# Side-chain swaps in a minibinder against a DjlA domain protein

The target is a bacterial co-chaperone DjlA N-terminal domain-containing protein.

Target sequence: MMKGEEGVSMRISLLDRSLYYKSLMILIRKDRQIHDEEKKLMLSIGKMLGFDLKFCTKTMEELLDNNHIVDALPRFSGTDIALCFIRDGLRMSASDGQIHEAEVKWLESVAESNGLRHLWIAELEKLSRASHGHPYNSLELRNFEWE

Starting binder: SLDEIFDKLEKLLKLLEKEIKKKGVKDKEVAEMFSNYDFLWKQLKYGFESYNEEIDSKGGKASKEEKKEQKRIKKRYNRTKKQYDKVVKKFSQ

All structures and binding outcomes here are computer predictions, not measurements.

## Serine 50 to tyrosine

Swapping the binder's serine 50 to tyrosine, in helix 2, is expected to hurt badly. Ser50 hydrogen-bonds to the target's Asp52, while the mutant has no reliable bound structure. Tyrosine also has a hydroxyl, but its ring probably carries that group too far out to make the same bond. The starting design remains the running best.

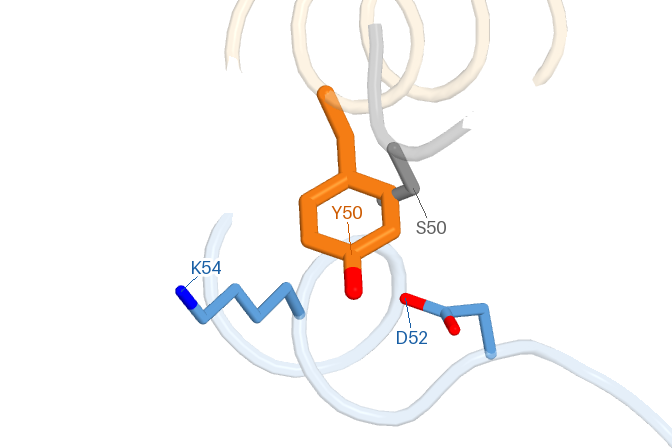
Serine 50 to tyrosine, with the old side chain in gray, the new one in orange, and the target's Asp52 and Lys54 in blue. Only one of the repeated predictions is pictured each time, with dashes for its possible hydrogen bonds; the text counts only contacts that most of the models share.

## Phenylalanine 39 to glutamate

Changing phenylalanine 39 to glutamate comes out far behind in the prediction. From helix 2, Phe39 nestles among the target's Ser18, Tyr21, Lys22, Met25, Phe55 and Thr59. The mutant cannot be placed with confidence, plausibly because burying a charge in this largely nonpolar pocket is costly.

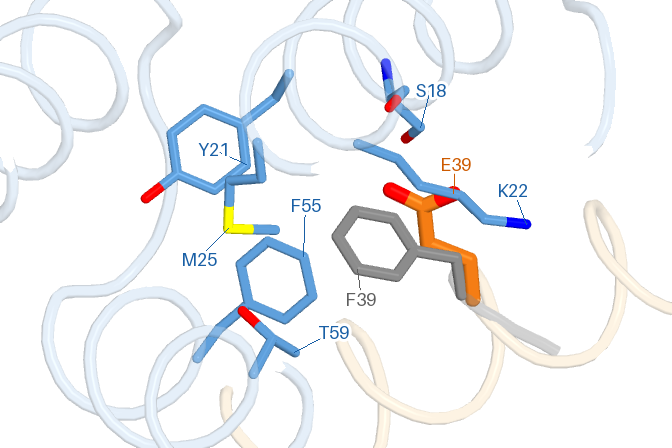
Phenylalanine 39 to glutamate, overlaid on the earlier pose, with target Ser18, Tyr21, Lys22, Met25, Phe55 and Thr59.

## Leucine 12 to tryptophan and phenylalanine 39 to tryptophan

The mutant combining leucine 12 to tryptophan, in helix 1, with phenylalanine 39 to tryptophan is predicted to bind more weakly. Trp12 touches the target's Leu15, as leucine does. Trp39 stays in the pocket, trading target Ser18 for Leu63.

Elsewhere, the binder's Ile5 leaves target Leu14, and target Lys22 loses its backbone hydrogen bond with binder Ser35 and its hydrogen bond with binder Asn36. The extra bulk may nudge the helices out of place, though neither swap can be blamed alone.

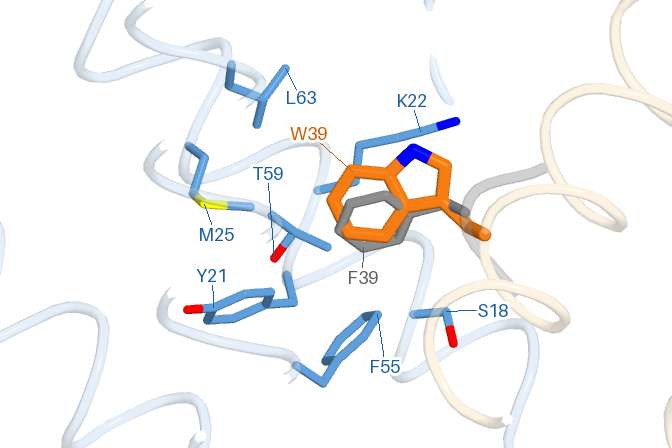
Phenylalanine 39 to tryptophan, with target residues including Ser18, Tyr21, Met25, Phe55 and Leu63.

## Glutamate 53 to arginine

Switching glutamate 53 to arginine, further along helix 2, is computed to be strongly unfavorable. Glu53 forms a salt bridge with the target's Lys54. No dependable complex emerges for the mutant, but reversing the charge presumably turns that attraction into repulsion.

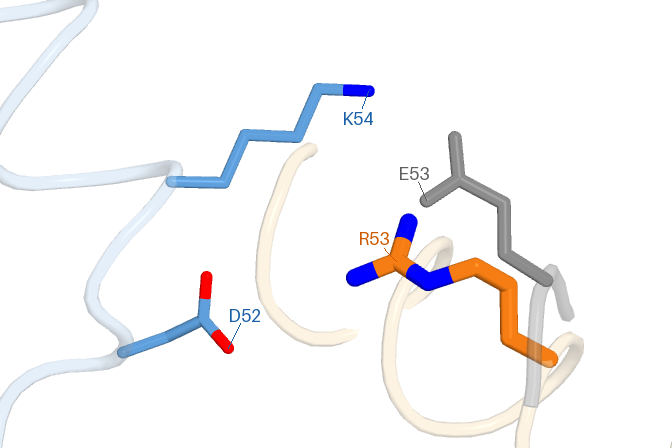
Glutamate 53 to arginine, with target Asp52 and Lys54.

## Phenylalanine 39 to glutamine and tyrosine 46 to tryptophan

Together, phenylalanine 39 to glutamine and tyrosine 46 to tryptophan are expected to hurt severely. In the running best, Tyr46 on helix 2 lies against the target's Lys54, Phe55 and Lys58 and hydrogen-bonds to its Glu62. The mutant's placement is uncertain. Glutamine would bring a polar amide to the pocket and tryptophan lacks tyrosine's hydroxyl, so either could be responsible.

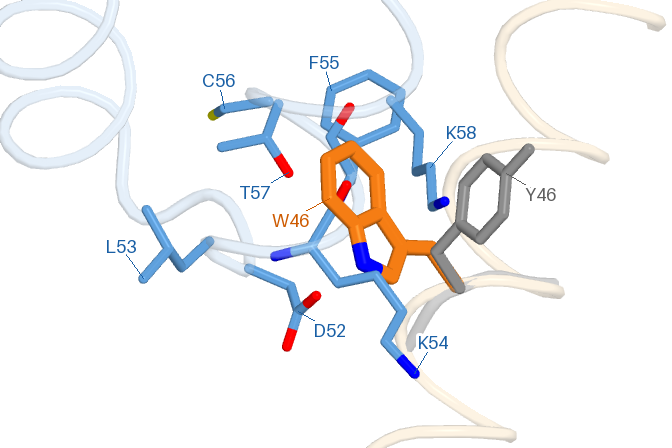
Tyrosine 46 to tryptophan, overlaid on the earlier pose, with the target stretch from Asp52 to Lys58.

## Lysine 42 to tryptophan and glutamine 43 to valine

With lysine 42 to tryptophan and glutamine 43 to valine, neighbors on helix 2, the design is predicted to bind much more weakly. Lys42 runs across the target's Phe55 and Thr59 and pairs with the charge of its Glu62. Gln43 hydrogen-bonds to target Ser18 and touches target Phe51 and Phe55.

The mutant finds no convincing fit. Both swaps remove a matched polar group, which may explain the drop, but their effects cannot be separated.

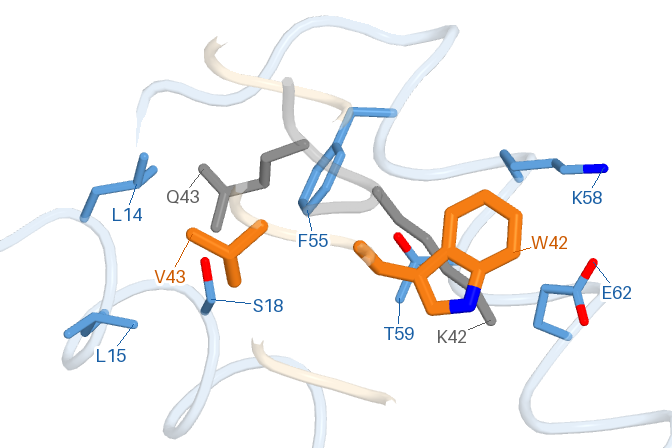
Lysine 42 to tryptophan and glutamine 43 to valine, with target residues including Ser18, Phe55, Thr59 and Glu62.

## Lysine 42 to isoleucine

The single swap of lysine 42 to isoleucine also comes out far behind in the prediction, with no trustworthy bound arrangement. Lysine offers both a long carbon chain for packing and a positive tip for the target's Glu62. Isoleucine supplies only nonpolar surface, which appears not to be enough.

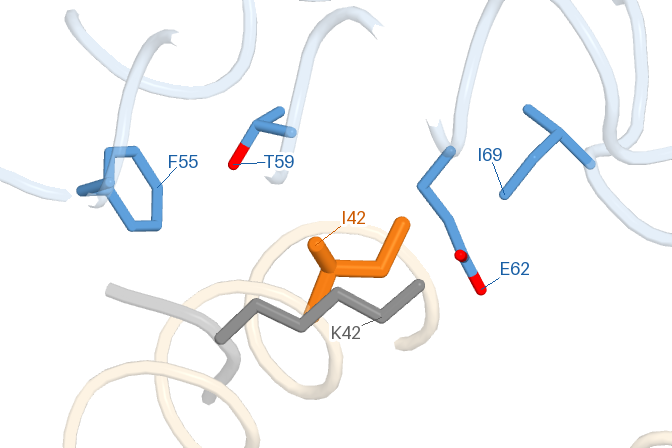
Lysine 42 to isoleucine, with target Phe55, Thr59, Glu62 and Ile69.

## Glutamine 43 to isoleucine and tyrosine 46 to histidine

Pairing glutamine 43 to isoleucine with tyrosine 46 to histidine is computed to be highly unfavorable. The new contacts are unresolved. Isoleucine's side chain cannot hydrogen-bond to the target's Ser18, and the shorter histidine may fall short of its Glu62. Either loss, or both, could matter.

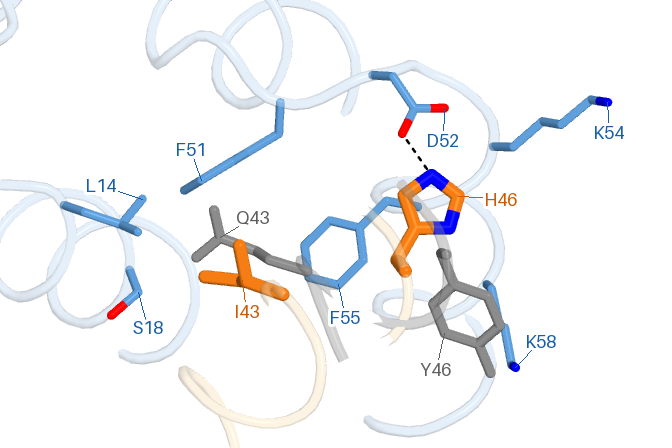
Glutamine 43 to isoleucine and tyrosine 46 to histidine, with target residues including Ser18, Phe51, Lys54, Phe55 and Lys58.

## Lysine 42 to valine

Changing lysine 42 to valine is expected to hurt greatly and leaves the binder's position in doubt. Like isoleucine, valine is short, branched and uncharged. Their shared result suggests that this position needs reach, a positive charge for target Glu62, or both.

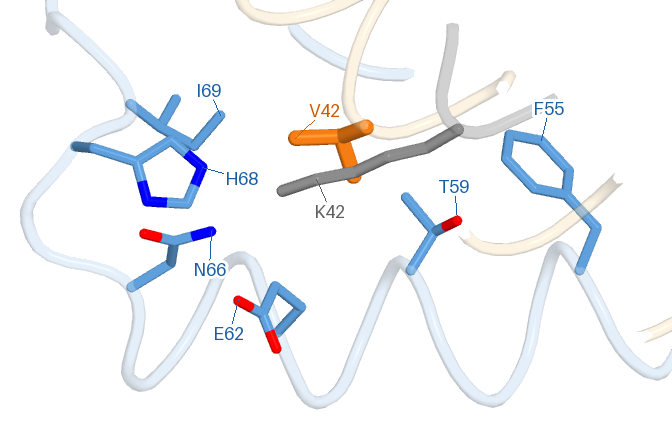
Lysine 42 to valine, with target Phe55, Thr59, Glu62, Asn66, His68 and Ile69.

## Phenylalanine 39 to asparagine

The phenylalanine 39 to asparagine mutant is predicted to bind far more weakly, and no clear complex forms. Asparagine is neutral, so charge cannot be the only problem at this position. A small polar group probably leaves the space by the target's Tyr21, Met25 and Phe55 poorly filled.

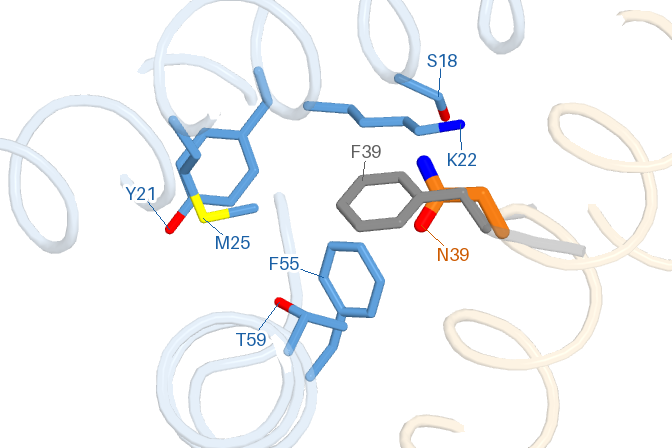
Phenylalanine 39 to asparagine, overlaid on the earlier pose, with target Ser18, Tyr21, Lys22, Met25, Phe55 and Thr59.

## Glutamate 53 to serine

Swapping glutamate 53 to serine lands far behind in the prediction, without a reliable structure. Serine would not repel the target's Lys54 as arginine might, so simply losing the salt bridge seems to be expensive.

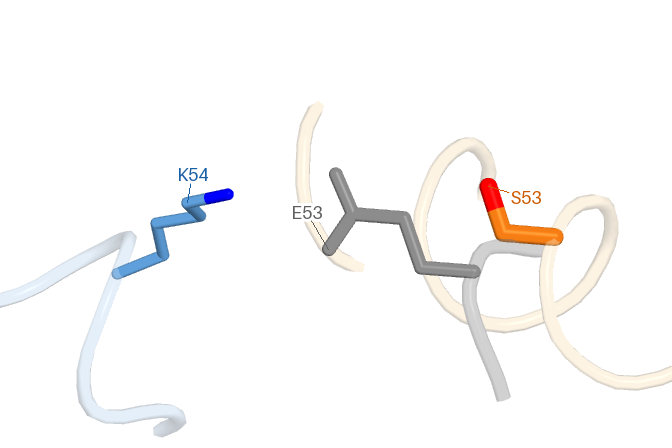
Glutamate 53 to serine, with target Lys54.

## Glutamate 32 to isoleucine and valine 88 to alanine

The combination of glutamate 32 to isoleucine, in helix 2, and valine 88 to alanine, in helix 3, comes out ahead in the prediction. Position 32 rests on the target's Ala72 before and after, while position 88 has no lasting contact with the target in either form. A new salt bridge links binder Glu29 to target Arg75.

Isoleucine may suit alanine's methyl group better than glutamate does, but neither swap is tested alone. Both carry forward in the new running best.

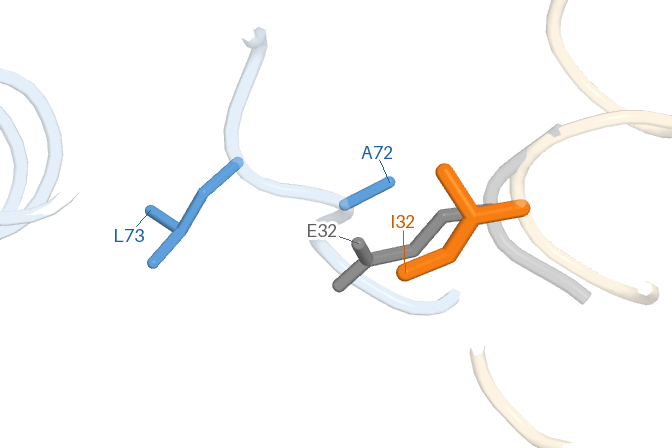
Glutamate 32 to isoleucine, with target Ala72 and Leu73.

## Phenylalanine 39 to leucine and tyrosine 46 to methionine

Against this running best, phenylalanine 39 to leucine plus tyrosine 46 to methionine is computed to be very unfavorable. Both original rings touch the target's Phe55, and without them the binder has no well-defined placement. The replacements are hydrophobic, which hints that ring shape, or tyrosine's bond to target Glu62, matters beyond greasiness. Each swap's share is unknown.

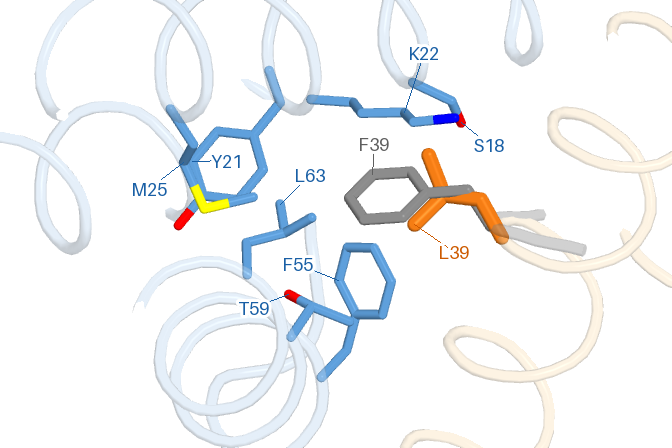
Phenylalanine 39 to leucine, overlaid on the earlier pose, with target residues including Tyr21, Met25, Phe55 and Leu63.

## Glutamate 53 to glutamine

Changing glutamate 53 to glutamine is expected to hurt. The salt bridge to the target's Lys54 dwindles to a glancing contact, and binder Lys42 comes off target Thr59. Glutamine keeps glutamate's shape without its charge, so all the replacements tried here point toward a need for an acid. This drop is milder than with arginine or serine, although it is from a different running best.

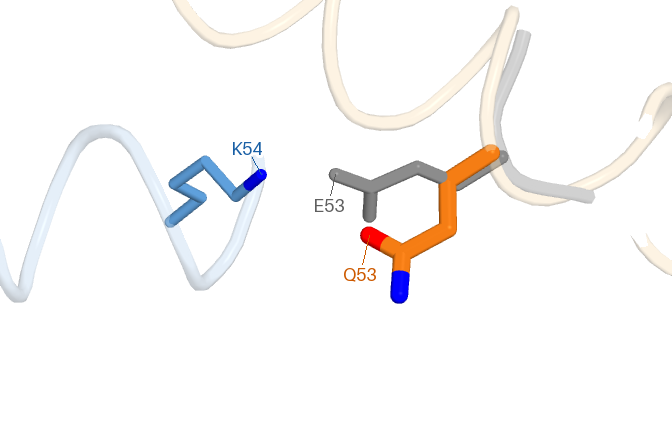
Glutamate 53 to glutamine, with target Lys54.

## Leucine 40 to isoleucine

The leucine 40 to isoleucine mutant is predicted to bind more tightly. This helix 2 side chain shifts its contact from the target's Leu14 to the adjacent Leu15. Isoleucine is the same size but branches nearer the backbone, so the gain may reflect a better match in shape. The swap joins the running best.

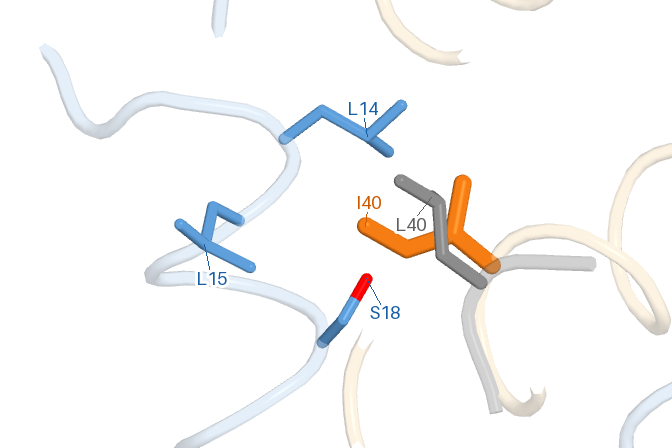
Leucine 40 to isoleucine, with target Leu14, Leu15 and Ser18.

## Glutamate 4 to phenylalanine

Swapping glutamate 4 to phenylalanine, in helix 1, is expected to help. Glu4 only grazes the target's Glu147, whereas Phe4 sits against both that residue and target Leu14. The swap likely relieves repulsion between two acids while covering nonpolar surface, and it is kept.

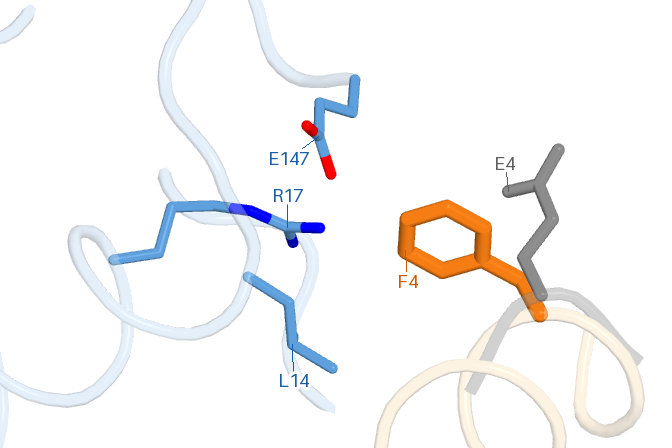
Glutamate 4 to phenylalanine, with target Leu14, Arg17 and Glu147.

## What this target wants from a binder

The best design overall carries glutamate 4 to phenylalanine, glutamate 32 to isoleucine, leucine 40 to isoleucine and valine 88 to alanine. It comes out far ahead of the start in the prediction, with a confidently modelled interface.

Final binder: SLDFIFDKLEKLLKLLEKEIKKKGVKDKEVAIMFSNYDFIWKQLKYGFESYNEEIDSKGGKASKEEKKEQKRIKKRYNRTKKQYDKVAKKFSQ

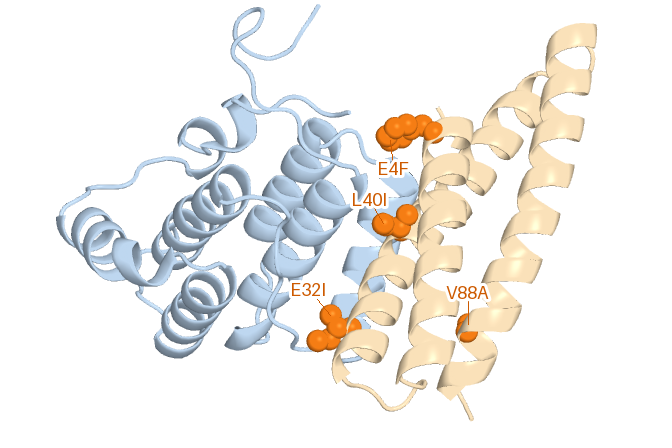
The final complex, with the target in pale blue, the binder in pale orange, and side chains that differ from the start as orange spheres.

The binder's helix 2 carries most of the interface. At its center, the predictions favor phenylalanine at 39 and a long, positive lysine at 42, both against the target's Phe55. They also favor keeping the binder's Gln43 and Tyr46, which combine packing with hydrogen bonds, though these are only changed in double mutants. Further along, they favor a small hydroxyl at 50 for target Asp52 and an acid at 53 for target Lys54.

The predicted gains come around this core, in designs with hydrophobic side chains at binder positions 4, 40 and 32, facing the target's Leu14, Leu15 and Ala72 respectively. The evidence for 32 is shared with the swap at 88. The predictions argue against polar residues at 39, short nonpolar ones at 42, a bulky ring at 50, and giving up the negative charge at 53.